Side-chain replacements in a minibinder against a Clostridium PRD domain-containing protein

Target sequence: MEISQRLDILLESGVITKEVYYKLIRTVDELKAKHGIEINEENGGMFITHLSAAITRMDKGEPIESLDEIIIEQVKQDKNYGEAMKIMKTLNSVIDIEFPLEEETFIVTHLCSILN

Starting binder sequence: NKREELYNSLSDEEKKVLNKLKDLAKKFWAGQELKALKKIEELMKTEAFKKIAEFLDAVKEELGVKDKGLDGIIFTLSAIAYSQ

Modelled complex:
Amino acid sequence: MEISQRLDILLESGVITKEVYYKLIRTVDELKAKHGIEINEENGGMFITHLSAAITRMDKGEPIESLDEIIIEQVKQDKNYGEAMKIMKTLNSVIDIEFPLEEETFIVTHLCSILN
Amino acid sequence: NKREELYNSLSDEEKKVLNKLKDLAKKFWAGQELKALKKIEELMKTEAFKKIAEFLDAVKEELGVKDKGLDGIIFTLSAIAYSQ
């Protein structure tokens, strides 16, 4: 299954909106174009699902619950944190959402995993 | 079909656990992602989950999902929970 098929299923099942769907398609394209990252089901299925959920929560005004400060500090220790933050700036631009710290930390955690 | 046969083979208790898993998938999308994931992982370790996993595997095959882990489970549960 390709990432686009994952997104198609989420849309057709009613899990995500058309607006969220297109933001995610653009995100995948921009990750390849600007950062050379090819998202596939093996490296990025969970990342795409989590990012889809984050956008959906922001659209509903229901941000993720608070994170433990230890988790927030641990992500900053990741060897890929600097590169993940550069990618996060691209995501903020493409998705046109200012993610709160908790959502950002969660997304960056997944980006660090993809980069590893 | 195989999906329907496996669903119908679940006990009443197994169906209650499946309904809880579907509710947790909805909470994943509604701001309780970390708590939902933790609880789903706990339920995946239970005896009741063994037959549920067979049912979910049939749904995964229909959807083209290859992952047997937490990602595959949450994705599949989400598709089921929202299609109803």

The target is a PRD domain-containing protein from Clostridium, possibly just one domain of it. The site is largely helical, with nonpolar surface at Met1, Ile9, Leu10, Val15, Ile16, Met46 and Phe106, and polar groups at Arg6, Glu41, His50, Arg57 and Glu65. The 84-residue binder meets it with several helices and their connecting loops.

Every structure and change in binding described here is a computer prediction, not a measurement. Each step alters the running best, initially the starting design, and all replacements are in the binder.

1. Binder Asp71 forms a salt bridge with target Arg6, lies near the like-charged Glu41, and both touches Met46 and hydrogen-bonds to its backbone. What does Asp71→Ile do?

Result: A large predicted loss, and the starting design stays. The model cannot place the binder with confidence. Isoleucine removes any repulsion from target Glu41, but giving up the polar bonds probably costs much more.

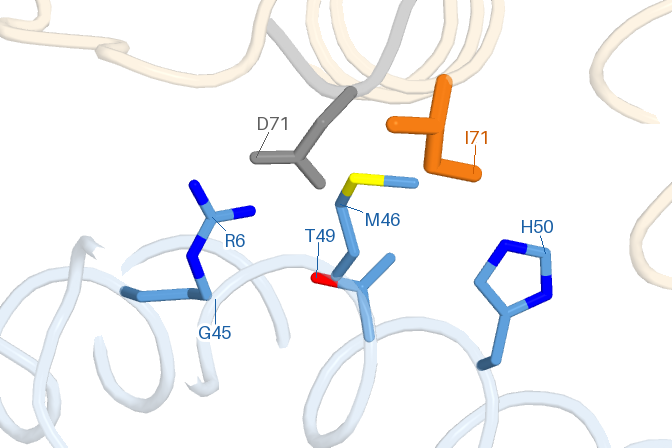
Asp71→Ile, with the old side chain gray, the new one orange, and target residues including Arg6 and Met46 blue. In every panel, a dashed line is a polar contact in that particular model; the discussion ignores those that don't recur across predictions.

2. Binder Glu33 hydrogen-bonds to and rests against target His50 and pairs with Arg57. Binder Ala30 grazes target Arg57 and Glu62, and binder Ser83 grazes target Ser13. How do Ala30→Leu, Glu33→Ile and Ser83→Thr fare together?

Result: The variant ranks far lower, with no reliable arrangement of the complex. Loss of the Glu33 carboxylate is a plausible cause, though the three effects cannot be separated.

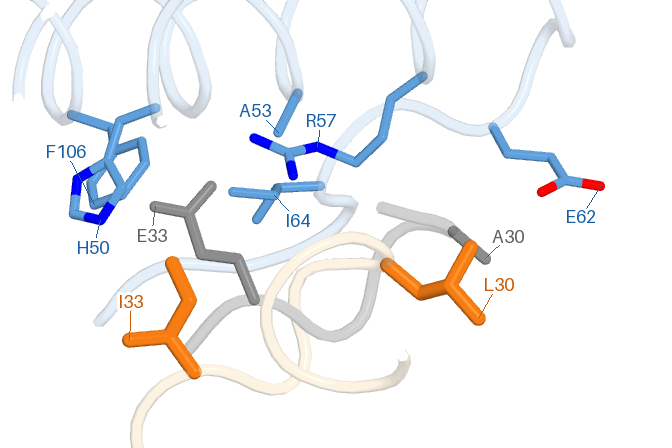
Glu33→Ile and Ala30→Leu near target His50, Arg57, Glu62 and Phe106.

3. Binder Ala30 sits in a loop, in light contact with target Arg57 and Glu62. What follows from Ala30→Gly alone?

Result: A predicted gain, and this becomes the running best. Gly30 brushes the same residues, while binder Asp71 loses its hydrogen bond to the target Met46 backbone. These contacts do not explain the gain; glycine may let the loop adopt a more comfortable backbone shape.

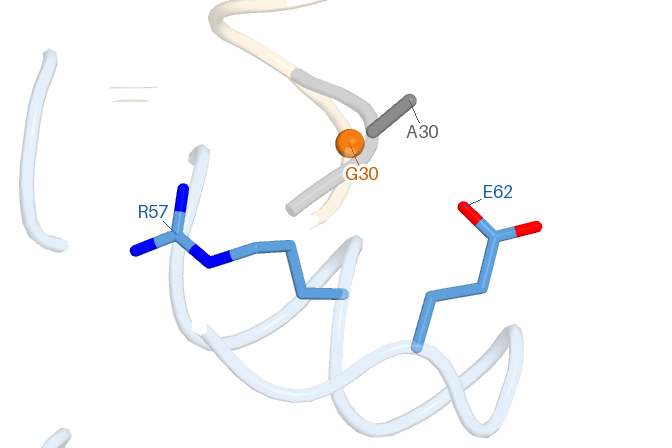
Ala30→Gly beside target Arg57 and Glu62.

4. Trp29, in the binder's second helix, lies against target Leu10, Val15, Ile16, Thr49, Ser52 and Ala53. How does Trp29→Phe compare?

Result: It underperforms badly in silico, leaving the binder's placement uncertain. Phenylalanine is still aromatic, but its single ring probably cannot span this patch as the larger indole does.

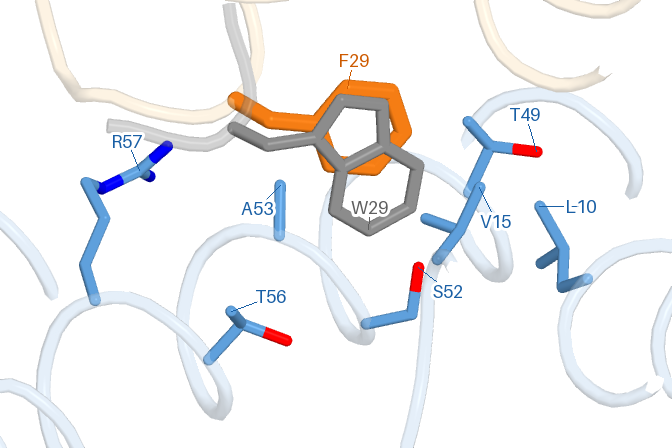
Trp29→Phe among target Leu10, Val15, Thr49, Ser52 and Ala53.

5. The neighbouring binder residue, Phe28, contacts target Thr49, His50 and Ala53, and its backbone hydrogen-bonds to Arg57. What is the effect of Phe28→Leu?

Result: The predicted loss is large, and no dependable complex emerges. Leucine keeps the hydrophobic character, so the size and flat face of the ring seem to matter.

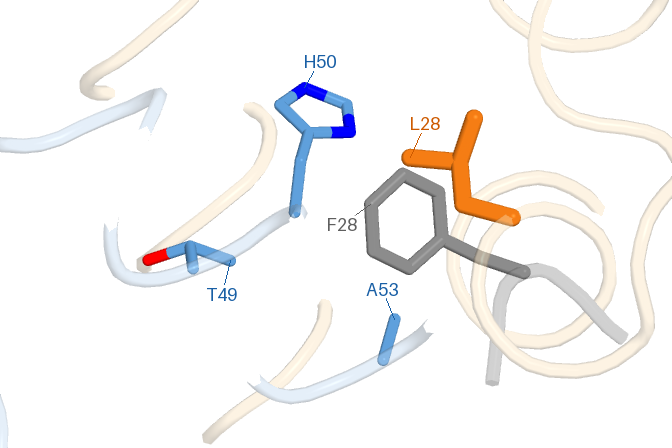
Phe28→Leu with target Thr49, His50 and Ala53.

6. Binder Gly69 has no lasting target contact. Binder Asp71 engages target Arg6 and Met46, and binder Phe75 rests on target Met1, Arg6, Ile9 and Leu10. Where does a variant with Gly69→Ser, Asp71→Ile and Phe75→Leu rank?

Result: Far lower, without a trustworthy placement. Asp71→Ile did comparable damage alone in step 1 and could account for this, so little can be concluded about its companions.

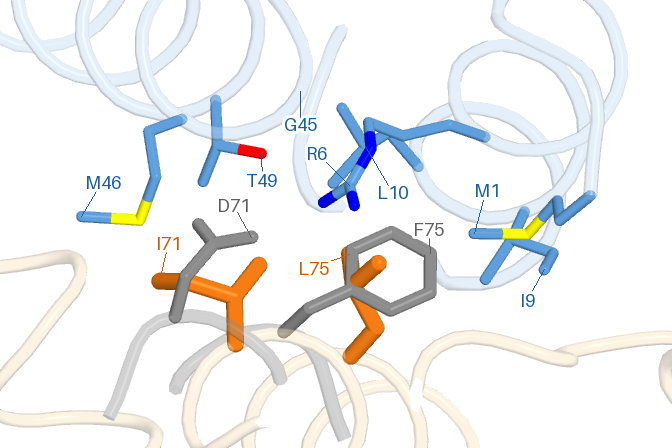
Phe75→Leu and Asp71→Ile near target Met1, Arg6, Ile9, Leu10 and Met46.

7. Binder Leu34 touches target Phe106, binder Asp71 meets target Arg6 and Met46, and binder Ala79 skims target Ile9, Ser13 and Val15. What do Leu34→Met, Asp71→Asn and Ala79→Phe bring?

Result: A large predicted loss. Met34 keeps the Phe106 contact, Phe79 lies on target Ile9 and Ser13, and Asn71 meets target Gly45 and Met46 without a salt bridge. Binder Asp67 now pairs with target Arg6, close to Glu41, and binder Phe75 leaves target Met1. Removing the charge at position 71 may drive this rearrangement, though the bulk of Phe79 could contribute.

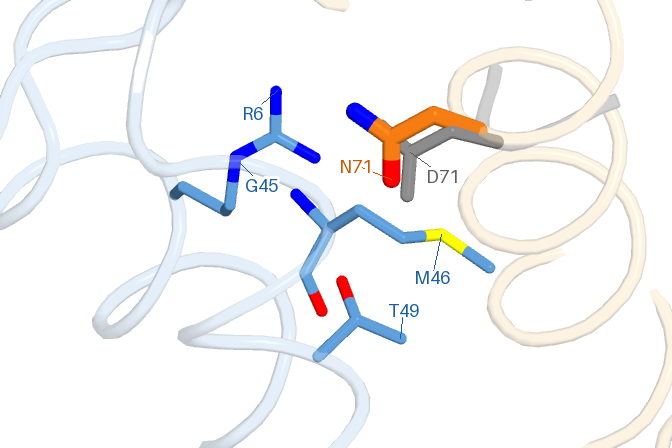
Asp71→Asn with target Arg6, Gly45, Met46 and Thr49.

8. Lys22, in the binder's second helix, makes no consistent contact with the target. What happens with Lys22→Leu?

Result: The ranking is essentially unchanged, and the running best keeps lysine. Leu22 does not engage the target either, which probably explains the indifference.

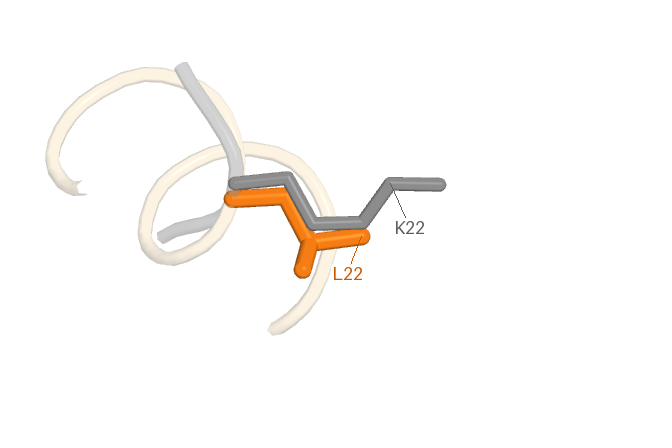
Lys22→Leu, with no target residue near enough to draw.

9. Leu63, in the binder's fourth helix, leans on target Ile9. How does the isomeric replacement Leu63→Ile fare?

Result: It ranks lower. Ile63 only grazes target Met1 and Ile9. Isoleucine branches closer to the backbone, which may suit this helix and its local packing less well.

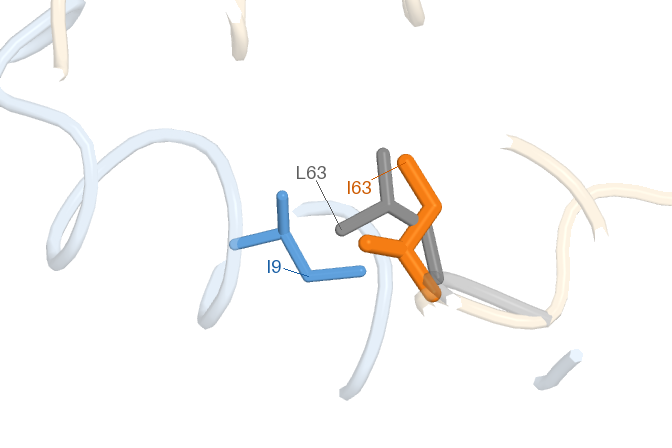
Leu63→Ile beside target Ile9.

10. Binder Trp29 covers the target patch around Val15 and Ala53, binder Gly30 brushes target Arg57 and Glu62, and binder Asp71 engages target Arg6 and Met46. What comes of Trp29→Phe, Gly30→Ser and Asp71→Ala?

Result: The combination greatly underperforms in silico and yields no reliable binding geometry. Trp29→Phe was costly alone, and removing the salt bridge probably adds to the harm. The effect of serine is unresolved.

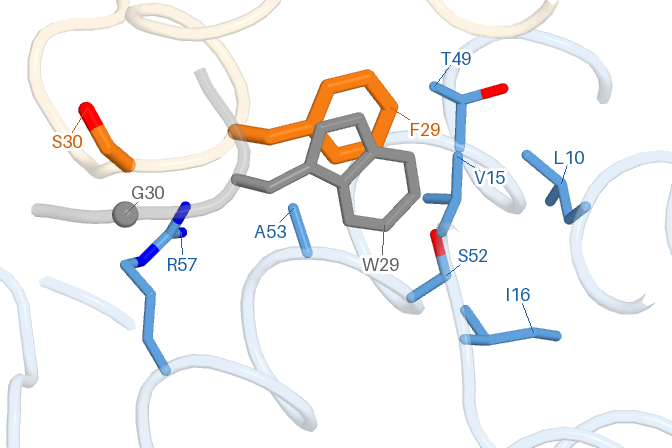
Trp29→Phe and Gly30→Ser near target Leu10, Val15, Ala53 and Arg57.

11. Binder Lys22 has no steady partner, binder loop residue Lys66 just reaches target Met1, and binder Phe75 lies on target Met1, Arg6, Ile9 and Leu10. What comes of Lys22→Leu, Lys66→Asp and Phe75→Leu?

Result: A large predicted gain, and all three enter the running best. Asp66 hydrogen-bonds to the target Met1 backbone, and Leu75 keeps the partners of Phe75. Binder Asp71 is again near target Glu41, while binder Phe28 and Leu63 lose their packing against target Ala53 and Ile9, respectively. Since Lys22→Leu was neutral alone, the gain likely comes from the new hydrogen bond, a better fit of Leu75, or both.

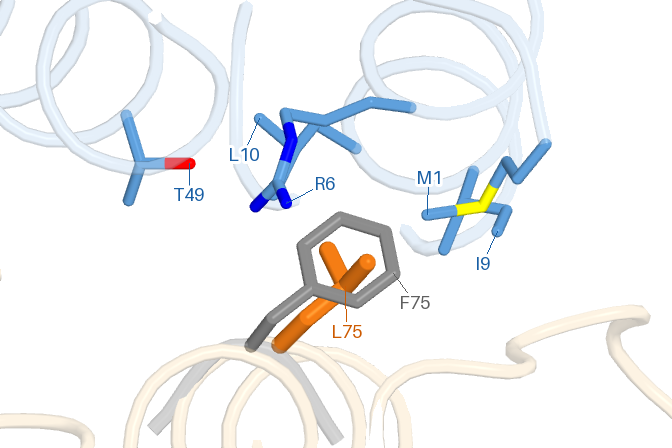
Phe75→Leu among target Met1, Arg6, Ile9 and Leu10.

12. Tyr82, in the binder's last helix, covers the target loop at Gly14 and Val15. What does Tyr82→Thr do?

Result: The design ranks far lower. Thr82 still touches both residues, but binder Asp71 loses its salt bridge to target Arg6 and its proximity to Glu41. The broad ring may help seat the whole helix, so that shrinking it is felt several turns away.

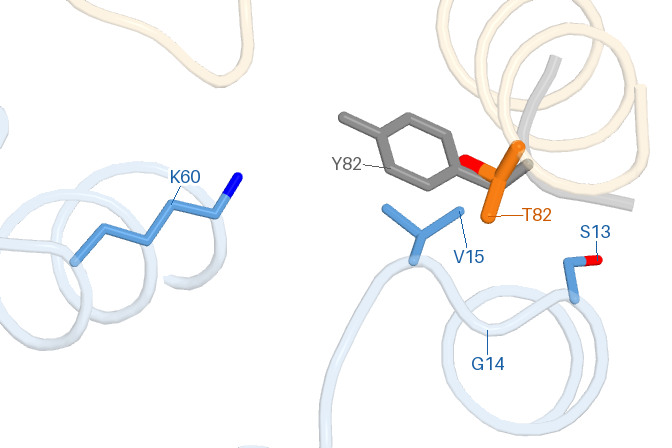
Tyr82→Thr with target Ser13, Gly14, Val15 and Lys60.

13. Arg3, in the binder's first helix, has no persistent target contact. How does Arg3→Lys compare?

Result: The two rank about level, and arginine stays. Lys3 also finds no partner, although binder Leu63 regains its packing against target Ile9. Keeping the same charge outside the interface probably disturbs little.

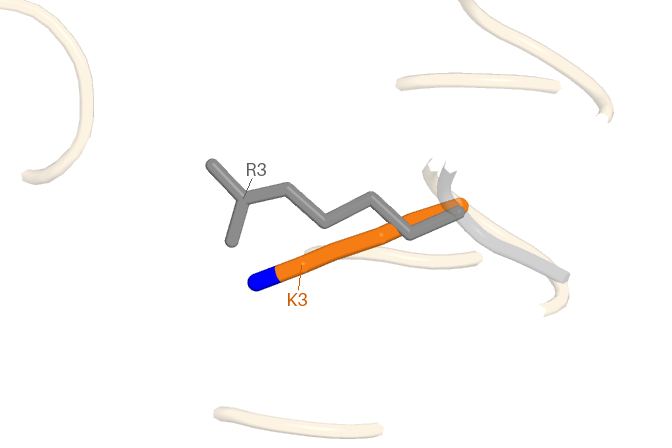
Arg3→Lys, with no target residue within drawing range.

14. Binder Leu63 grazes target Ile9, and binder Ala79 skims target Ile9, Ser13 and Val15. Binder Asp71 pairs with target Arg6, against Met46 and near Glu41. What is the outcome of Leu63→Ile, Asp71→Phe and Ala79→Ile?

Result: A steep predicted loss, with the binder's position left unresolved. This fits the earlier losses on replacing Asp71, but Leu63→Ile was also unfavorable alone, so the blame may be shared.

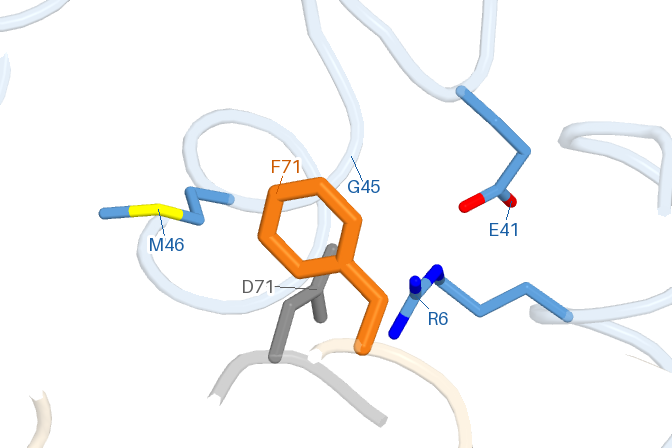
Asp71→Phe near target Arg6, Glu41, Gly45 and Met46.

15. Binder Leu63 makes only light contact with target Ile9. What happens with the charged replacement Leu63→Glu?

Result: It underperforms in silico. Glu63 brushes Ile9 much as leucine does, so the contacts offer no explanation. A carboxylate may be less at home beside nonpolar surface, or leucine may support the binder's own fold.

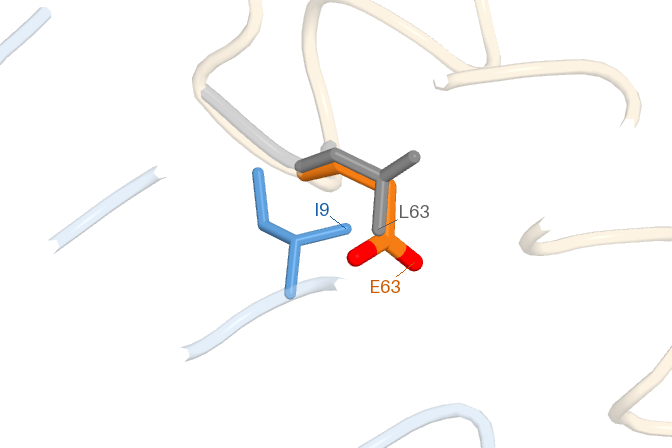
Leu63→Glu next to target Ile9.

16. Binder Trp29 spans the target patch around Val15 and Ala53, and the binder Gly30 backbone now hydrogen-bonds to target Arg57. Binder Glu33 engages target His50, Arg57 and Phe106. How do Trp29→Ile, Gly30→Asp and Glu33→Trp fare?

Result: They rank far lower, and the model settles on no convincing complex. The indole at 29, the flexible glycine and the acid at 33 disappear at once, and any of these could be responsible.

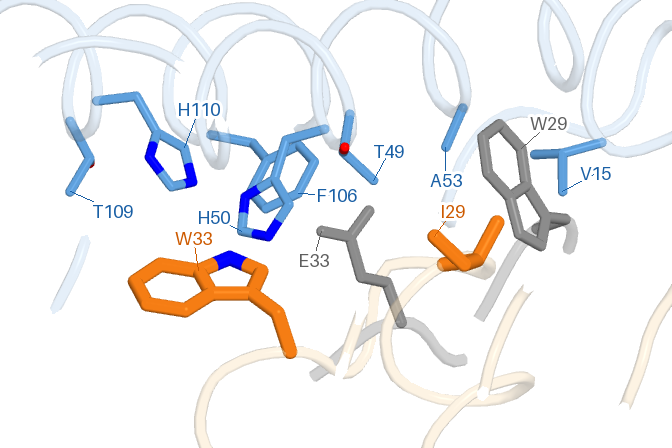
Trp29→Ile and Glu33→Trp near target Val15, His50, Ala53 and Phe106.

17. Binder Trp29 contacts target Leu10, Val15, Ile16, Thr49, Ser52 and Ala53. Binder Gly30 bonds to target Arg57, and binder Val65 skims target Met1 and Ile9. What do Trp29→Phe, Gly30→Ala and Val65→Ile bring?

Result: The predicted loss is large. Phe29 retains only Val15, Thr49 and Ala53 of that patch and makes a backbone hydrogen bond to target Arg57. Ala30 merely grazes target Arg57 and Pro63. Binder Phe28 loses target His50, and binder Glu33 loses its Arg57 salt bridge and Phe106 contact. Ile65 does settle against target Met1 and Ile9, and the binder Leu34 backbone bonds to target Glu65, but these additions apparently cannot offset the disruption around position 29.

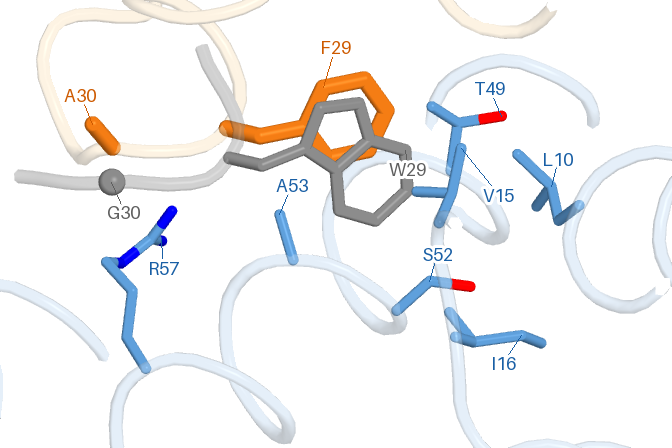
Trp29→Phe and Gly30→Ala with target Leu10, Val15, Ile16, Ala53 and Arg57.

The overall best is the design from step 11, carrying Lys22→Leu, Ala30→Gly, Lys66→Asp and Phe75→Leu. It ranks far higher than the start, and its interface is predicted with confidence.

Final binder sequence: NKREELYNSLSDEEKKVLNKLLDLAKKFWGGQELKALKKIEELMKTEAFKKIAEFLDAVKEELGVDDKGLDGIILTLSAIAYSQ

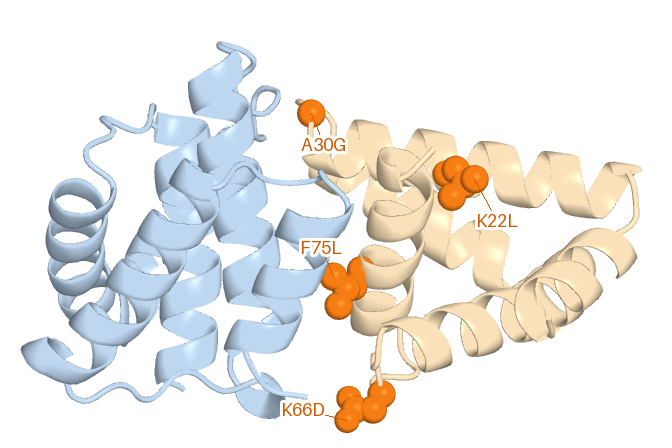
The final complex, with the target pale blue, the binder pale orange, and side chains that differ from the start as orange spheres.

Against this target, the predictions favor large aromatic side chains on the binder: Phe28 against target Thr49 and His50, Trp29 across the patch around target Leu10, Val15 and Ala53, and Tyr82 over target Gly14 and Val15. They also favor acids facing the target's arginines, with Asp71 at Arg6 and Glu33 at Arg57 and His50, although Glu33 was replaced only in combinations.

In the binder's loops, the predictions prefer glycine at 30, and they favor Asp66 at the target Met1 backbone when it comes with the helical Leu75 on the nearby nonpolar surface. Binder Gly31 and Lys35 bond to target Glu65, and binder Leu34 covers target Phe106, but none was tested alone. Binder positions 3 and 22 appear tolerant. For predicted binding, the things to avoid are shrinking the rings at 28, 29 or 82, removing either arginine-facing acid, and exchanging Leu63 for isoleucine or glutamate.